# Nanobody replacements against a GPW/gp25 family protein

The target is a GPW/gp25 family protein from Jatrophihabitans sp.

Target sequence: EDLDRSIRMVLLTAPGERLMRPDFGCRIWDLLFEPVTGNLLGLIAEAVRDSLARWEPRIVVDDVQPVIDADDAALIRITISYRVRVTNDRRNLVYPFYVIPHEPEV

Starting nanobody, numbered sequentially along the chain: QVKLQESGGGLVQPGESLTLSCAVSVRLSSFNVVGWYRQAPGKQREMVASINIVGREVYLDSVKGRFTVSRDNTKNTVKLQMNSLKPEDTAIYYCNAEKVGRTGLDEYWGQGTQVTVSS

A model of the two together, with the target as the first chain:
Amino acid sequence: EDLDRSIRMVLLTAPGERLMRPDFGCRIWDLLFEPVTGNLLGLIAEAVRDSLARWEPRIVVDDVQPVIDADDAALIRITISYRVRVTNDRRNLVYPFYVIPHEPEV
Amino acid sequence: QVKLQESGGGLVQPGESLTLSCAVSVRLSSFNVVGWYRQAPGKQREMVASINIVGREVYLDSVKGRFTVSRDNTKNTVKLQMNSLKPEDTAIYYCNAEKVGRTGLDEYWGQGTQVTVSS
């Protein structure tokens, strides 16, 4: 399997979703209902870095840049810049993460 | 303060073995990945072996089957067992640790230990 498919699999899996590996996945799914703020973007970046360091050992994550989509406030585009450890090849991957906006209460 | 200190390097003959050790000043569990890099004169530094917090190992293709990375959380050490050494394994070997956070990757490096395999 290629690295791109592996990275996406880690990010799309919530911990507990795999009965045989309940700790596999990424904790960004815990953030689904959080307000979209700079703090949320930081939490997303941390969760992505941690999960990939655990579950995709063949790469070094150089940068994780979550950005709110200009046209869709519920879409966070997560750009992951990484290197393949043994070859030093540099690659990028963009992962779309949709959050559920919380409506303001009056 | 995080400190990494390598030991175990030296001069050996082809086919011999060495064990490198890296003493770490904080608990190993505080790092996401630990491992070993090497740099020969005139070459770029390259990853040799790594082991992450869940025990998954990655090796450079040319050392697979000859080198084994391990960690001992009790002694707070990272080890590299190097068997069947060849002249092309001659390099300075560096212990490395990585800690991930919100804004980036924190990397920690030892001073390096020379391994020389006579030709």
């Amino acid at each position: 399997e290629d690295l791109d498919r592996s990275i996406r699999m880690v990010l799309l899996t919530a911990p507990g979703e795999r009965l045989m590996r309940p700790d596999f996945g990424c904790r960004i799914w815990d953030l689904l209902f959080e307000p979209v703020t700079g703090n949320l973007l930081g939490l997303i970046a941390e969760a992505v870095r941690d999960s990939l360091a655990r579950w995709e050992p063949r790469i070094v994550v150089d940068d994780v840049q979550p950005v709110i989509d200009a046209d869709d406030a519920a879409l966070i585009r997560i750009t992951i810049s990484y290197r393949v450890r043994v070859t030093n090849d540099r690659r990028n991957l963009v992962y779309p993460f949709y959050v559920i906006p919380h409506e303001p209460e009056v | 303060q995080v400190k990494l200190q390598e030991s175990g390097g030296g001069l050996v003959q082809p086919g011999e073995s060495l064990t490198l050790s890296c003493a770490v000043s904080v608990r190993l569990s505080s790092f996401n990945v630990v491992g070993w890099y090497r740099q020969a004169p005139g070459k770029q530094r390259e990853m040799v072996a790594s082991i992450n917090i869940v025990g998954r190992e990655v090796y450079l293709d040319s050392v697979k089957g000859r080198f084994t990375v391990s960690r001992d959380n009790t002694k707070n050490t990272v080890k590299l067992q190097m068997n069947s050494l060849k002249p092309e394994d001659t390099a300075i070997y560096y212990c490395n640790a990585e800690k991930v956070g919100r804004t980036g990757l924190d990397e920690y490096w030892g001073q390096g230990t020379q391994v020389t395999v006579s030709s």

Every structure and outcome here comes from computational prediction, and none from experiment.

## The surface around target R85

Trial 1 is V33I/S50N, and the predicted call is far worse than the starting design, which is the incumbent. Binder V33 in CDR1 rests against target R85, and binder S50 in CDR2 only grazes the same arginine. Both replacements add bulk there, so crowding is possible, but the variant cannot be placed reliably and neither can be singled out.

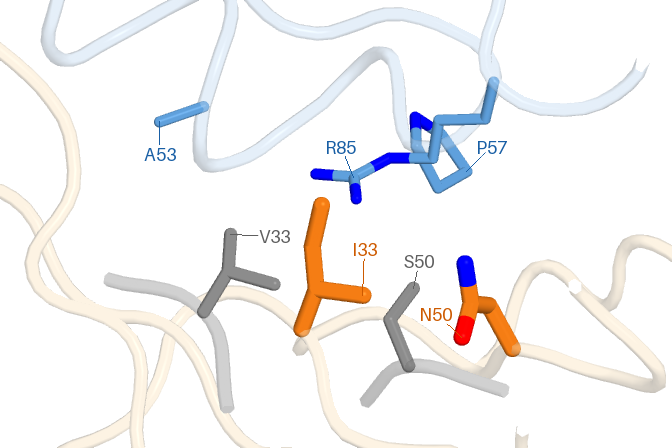
V33I/S50N near target A53, P57 and R85, with old side chains in gray, new ones in orange and target residues in blue. Each close-up shows one of several predicted models, with close polar atoms joined by dashes; the text counts only contacts that most of the models share.

In trial 2, S50D/Y59L is likely to be highly detrimental to binding relative to the incumbent. Binder S50 and Y59, both in CDR2, have only marginal contact with target R85 and V86, respectively. An aspartate might be expected to suit the arginine, yet the variant has no dependable binding mode. The slight original contacts do not explain the loss.

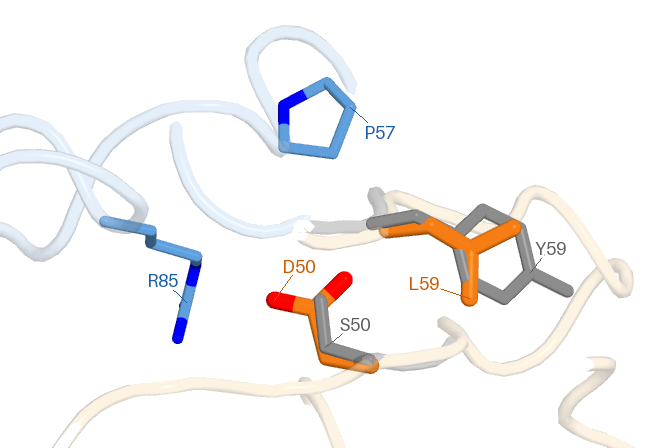
S50D/Y59L, laid onto the earlier design's pose, with target P57 and R85.

Predicted binding after E98R, in trial 3, is far worse than that of the incumbent. Binder E98 in CDR3 forms a salt bridge with target R85, and with arginine in its place the complex becomes uncertain. The reversal probably turns an attraction into a repulsion between positive charges.

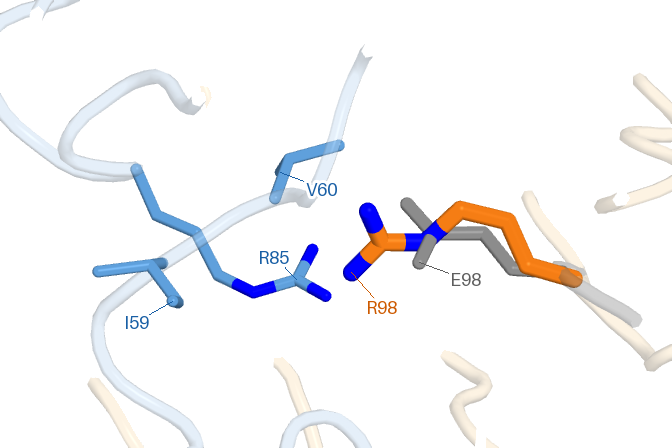
E98R, laid onto the earlier design's pose, with target I59, V60 and R85.

## CDR2 and CDR3 along the target's helical face

In trial 4, the R102S variant seems, by prediction, to bind less strongly than the incumbent. Binder R102 in CDR3 hydrogen-bonds to target N39, including its backbone, lies against G42, L43 and E46, and forms a salt bridge with E46. The variant has no well-defined placement. Serine lacks both the reach and the charge of arginine, which probably accounts for the decline.

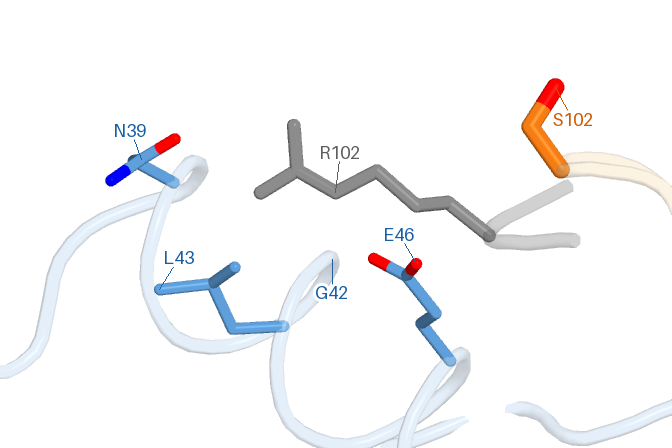
R102S with target N39, G42, L43 and E46.

Trial 5, V54I/T103Y, gives what is probably a better binder, according to the prediction. In CDR2, binder I54 lies against target R54 and W55 as the valine did, with a little more nonpolar surface to offer. In CDR3, binder Y103 only brushes target R49, like the threonine before it. Elsewhere, binder N32 loses its hydrogen bond to target D50, binder I53 its contact with target R54, and binder R102 its contact with target L43. These changes do not explain the gain, and neither replacement can take the credit alone. Both are carried forward in the new incumbent.

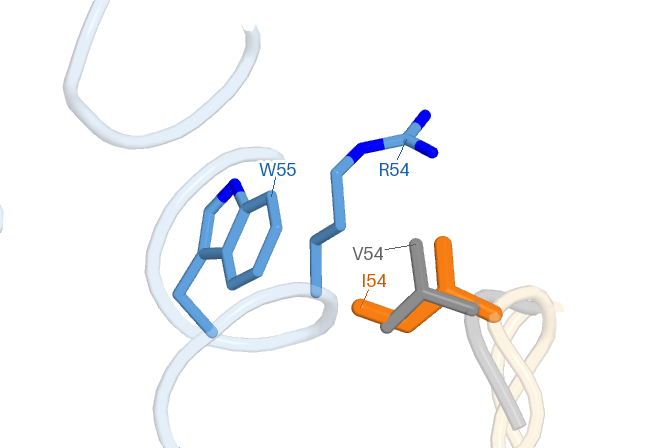
V54I with target R54 and W55.

## CDR1 and CDR3 near target A53 and R49

Trial 6 is V33W/G104D, and the computed call is far worse. Binder V33 contacts target R85, while binder G104 in CDR3 lies at the fringe of target R49. The variant cannot be positioned with confidence. Tryptophan may be too large, or the loop may need the flexibility of glycine, and the trial does not separate these possibilities.

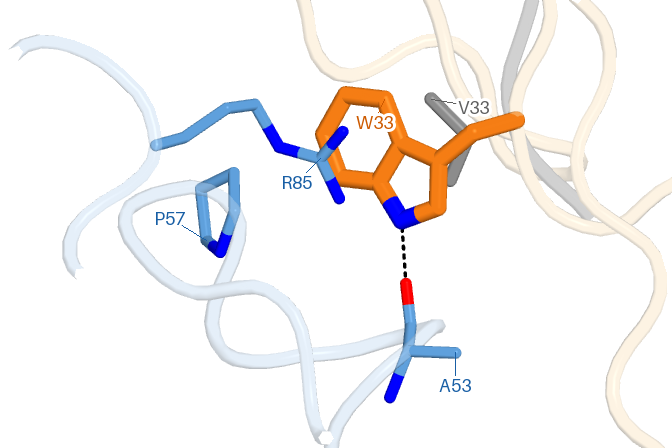
V33W with target A53, P57 and R85.

In trial 7, V33F is predicted to be neutral for binding relative to the incumbent. Binder F33 keeps the valine's contact with target R85 and extends to A53 and P57, both suitable partners for a nonpolar ring. Binder R102 meanwhile loses a hydrogen bond to target N39, which may offset the broader contact. The incumbent keeps V33.

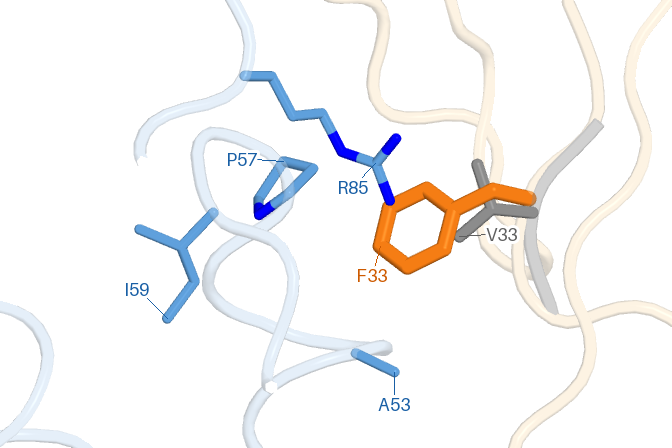
V33F with target A53, P57, I59 and R85.

Modelled binding after N32W/L105Y, in trial 8, is far worse than that of the incumbent. Binder N32 in CDR1 is in slight contact with target D50 and A53, as is binder L105 in CDR3 with target R49, V60 and V61. No reliable complex emerges for the variant. One or both positions may lack room for an aromatic ring.

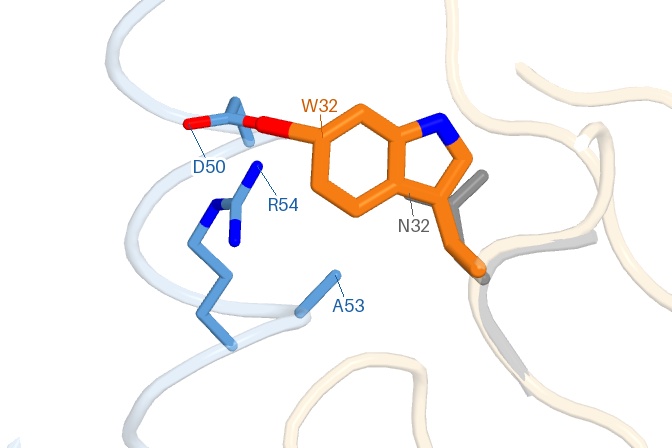
N32W with target D50, A53 and R54.

In trial 9, the V33F/G101T variant appears in the prediction to bind more strongly than the incumbent. Binder F33 again spans target A53, P57 and R85, while binder T101 in CDR3 only skims target R49, as the glycine did. The backbone of binder R102 gains a hydrogen bond to target R49, although R102 loses its close fit against target E46.

Because V33F alone is neutral on the same incumbent, the gain points to G101T or to the combination. Threonine may restrict the loop to a useful shape, since its own contact explains little. Both replacements enter the incumbent.

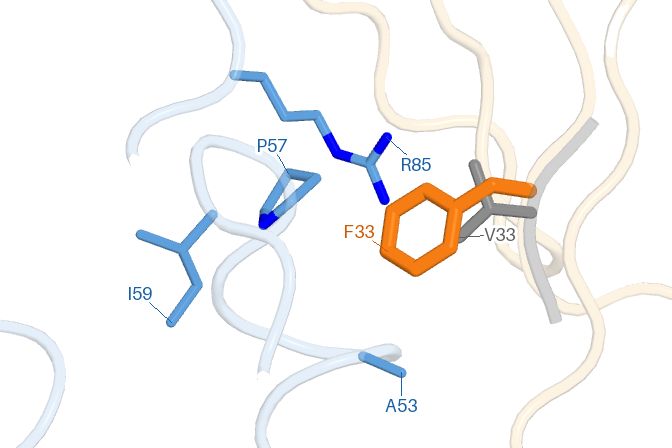
V33F with target A53, P57, I59 and R85.

Trial 10, F33R/Y103I, probably gives a far worse binder, as modelled. The ring of binder F33 covers target A53, P57 and R85, whereas binder Y103 is only marginally in touch with target R49. The variant's placement is uncertain. An arginine at binder position 33 would bring like charge beside target R85, but loss of the tyrosine may matter too.

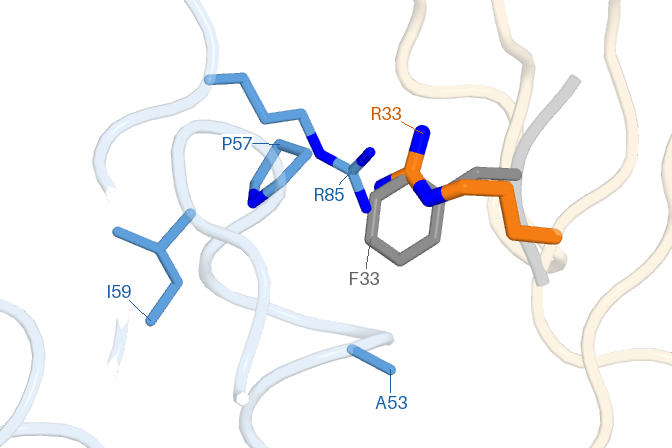
F33R with target A53, P57, I59 and R85.

## CDR3 and CDR2, from target E46 to P57

Trial 11 is V100N, and the predicted call is better. Binder V100 in CDR3 simply rests against target R49. Asparagine keeps that contact and hydrogen-bonds to both the side chain and the backbone of the arginine. Binder I53 also regains contact with target R54, while binder R102 gives up its backbone hydrogen bond to target R49. An amide can both donate and accept hydrogen bonds, which probably makes it the better match here. V100N joins the incumbent.

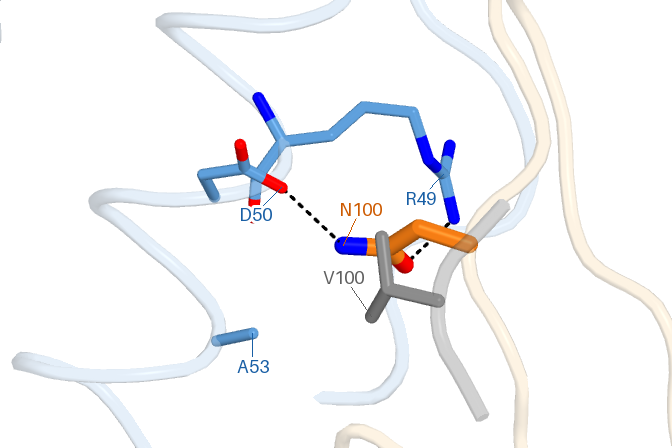
V100N with target R49, D50 and A53.

In trial 12, I54G/R102S is expected to be detrimental to binding relative to the incumbent. Binder G54 retains only a faint contact with target R54, where isoleucine covered R54 and W55, and neighbouring binder I53 also loses touch with that arginine. Binder S102 merely grazes target R49, giving up the contact with G42 and the salt bridge to E46. The decline agrees with the earlier result for R102S alone, so the cost of I54G itself is unresolved.

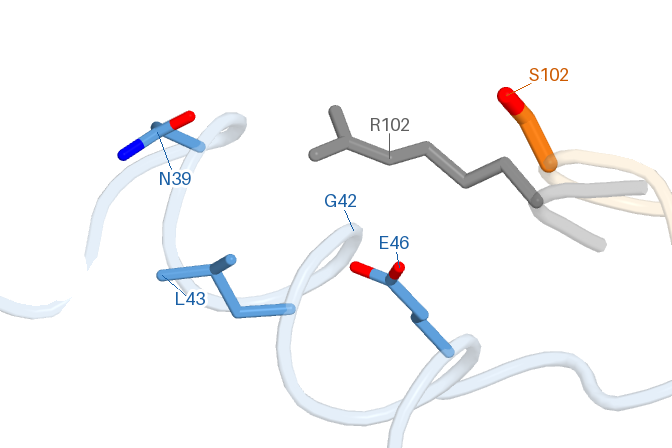
R102S with target N39, G42, L43 and E46.

Computed binding after R56S, in trial 13, is on par with that of the incumbent. Binder R56 in CDR2 lies against target W55 and P57, but also close to the like charge of target R21. Serine keeps only the P57 contact. Relief of the repulsion may balance the lost contact with the tryptophan. The incumbent retains R56.

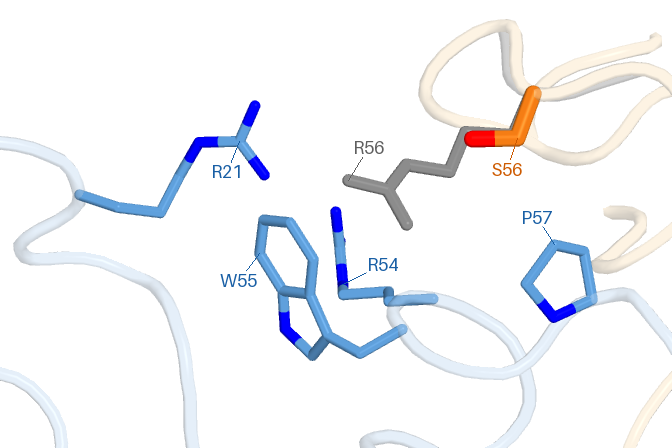
R56S with target R21, R54, W55 and P57.

## Loop contacts around target A53, R85 and R49

In trial 14, the F33M/R102K variant looks set, in the model, to bind far less strongly than the incumbent. Binder M33 still meets target P57 and R85 but no longer A53. Binder K102 holds no stable contact, so conserving the positive charge does not preserve the salt bridge to target E46. Binder R56 gains a hydrogen bond to the backbone of target W55, evidently without compensating. Either replacement could be responsible.

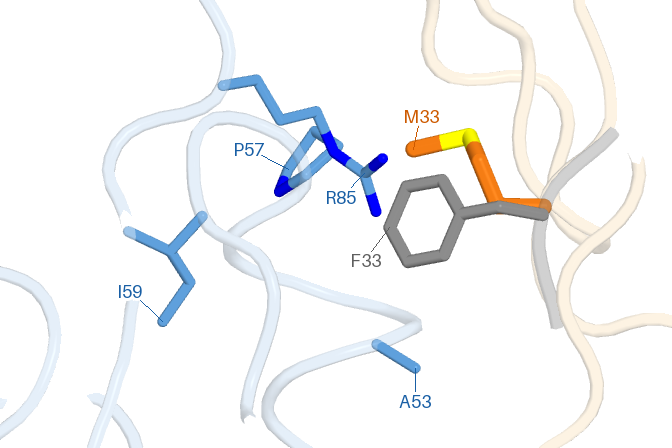
F33M with target A53, P57, I59 and R85.

Trial 15, F33Y, yields what is probably a far worse binder, by prediction. Binder Y33 stays against target A53 and R85 and hydrogen-bonds to the backbone of target I59, but loses the phenylalanine's contact with P57. The added hydroxyl may displace the ring or be costly to bury. A new hydrogen bond is therefore no guarantee of a better design.

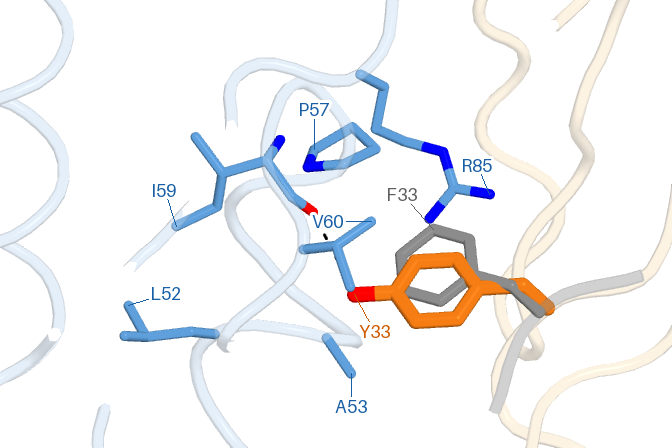
F33Y with target L52, A53, P57, I59, V60 and R85.

Trial 16 is N32G, and the modelled call is far worse. Binder N32 sits against target A53 in the incumbent, whereas glycine makes no lasting contact. Binder N100 also loses its hydrogen bond to the backbone of target R49. This suggests that the asparagine in CDR1 helps to support the neighbouring CDR3 contacts, or that glycine leaves CDR1 too flexible.

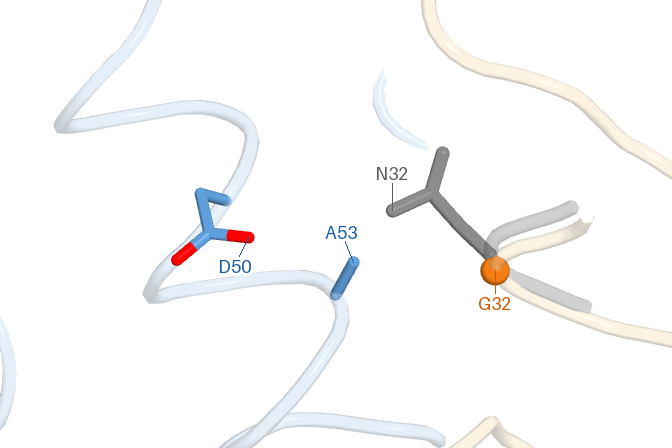
N32G with target D50 and A53.

In trial 17, F33E/I53D is likely to be strongly detrimental to binding relative to the incumbent. Binder E33 forms a salt bridge with target R85 but loses the ring's contacts with A53 and P57. In CDR2, binder D53 exchanges the isoleucine's nonpolar contact with target R54 for a salt bridge. The charge pairs may fail to repay the lost nonpolar contact and the cost of stripping water from the acids, though the share of each replacement is unknown.

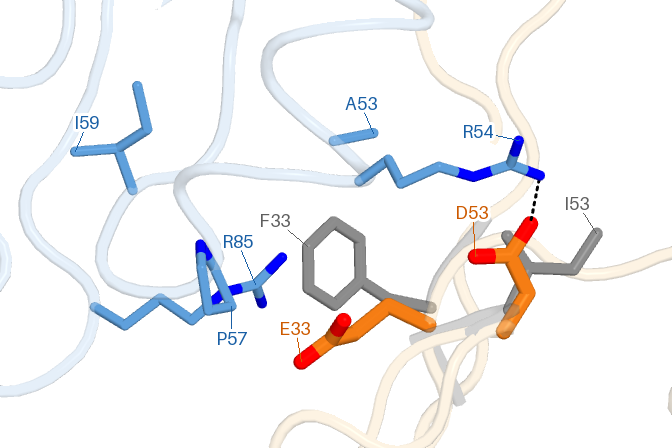
F33E/I53D with target A53, R54, P57, I59 and R85.

Predicted binding after S50H/R102A, in trial 18, is far worse than that of the incumbent. Binder H50 remains as peripheral to target R85 as the serine was. Binder A102 has no persistent contact, abandoning target G42 and E46. In addition, binder N100 no longer fits closely against target R49, and binder E107 loses a salt bridge with target R83. Removal of the arginine is a plausible cause, but the histidine may contribute.

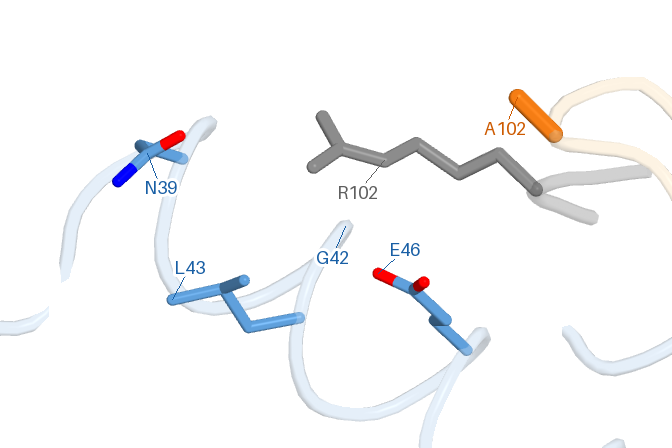
R102A with target N39, G42, L43 and E46.

In trial 19, the N100A variant seems from the computation to bind far less strongly than the incumbent. Binder A100 still touches target R49 but cannot reproduce the asparagine's hydrogen bonds to its side chain and backbone. Both valine and alanine make contact here and both fare worse than asparagine, which points to the amide as the useful feature.

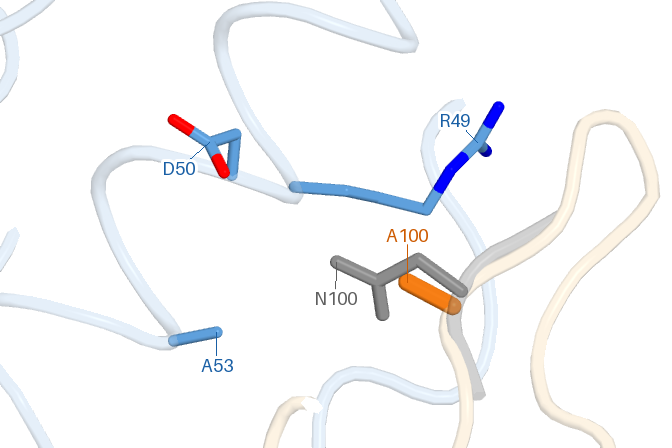
N100A with target R49, D50 and A53.

## The overall best design

The best design is the incumbent from trial 11, carrying V33F/V54I/V100N/G101T/T103Y. It is predicted to bind far better than the starting nanobody, and its interface is modelled with confidence.

Final sequence: QVKLQESGGGLVQPGESLTLSCAVSVRLSSFNFVGWYRQAPGKQREMVASINIIGREVYLDSVKGRFTVSRDNTKNTVKLQMNSLKPEDTAIYYCNAEKNTRYGLDEYWGQGTQVTVSS

In this complex, binder Y103 is more engaged than in the trials that change it. It lies against target G42, A45 and P66 and hydrogen-bonds to the backbone of G42, while its own backbone bonds to target R49 and V64. The backbone of binder G104 also bonds to target R49.

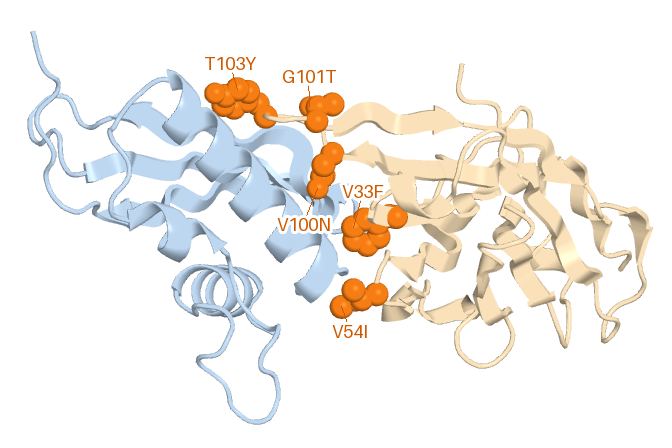
The whole final complex, with the target in pale blue, the binder in pale orange and side chains that differ from the start as orange spheres.

## What the target wants from a binder

In CDR3, the predictions favor specific polar partners: binder E98 for target R85, binder N100 for target R49, and binder R102 for target E46. Each has support from a single replacement. They also favor binder T101 and Y103, although both were introduced only alongside other replacements.

In CDR1, they favor binder N32 against target A53 and a nonpolar side chain at binder position 33, beside target A53, P57 and R85. Phenylalanine serves there in the best design, though on its own it is no better than valine.

In CDR2, the favored design sets nonpolar binder I53, I54 and V58 against the target's R54 to R58 stretch, with binder N52 bonding to the target backbone. Binder position 56 tolerates serine as well as arginine. Binder M47 against target R85 and V86, and binder E107 paired with target R83, complete the interface, but like N52 and V58 they are untested.

The predictions argue against a positive charge at binder position 98, serine at 102, alanine at 100, glycine at 32 and tyrosine at 33. With less certainty, because the replacements came in pairs, they also discourage charged residues at binder positions 33 and 53, lysine or alanine at 102, and changes to binder S50.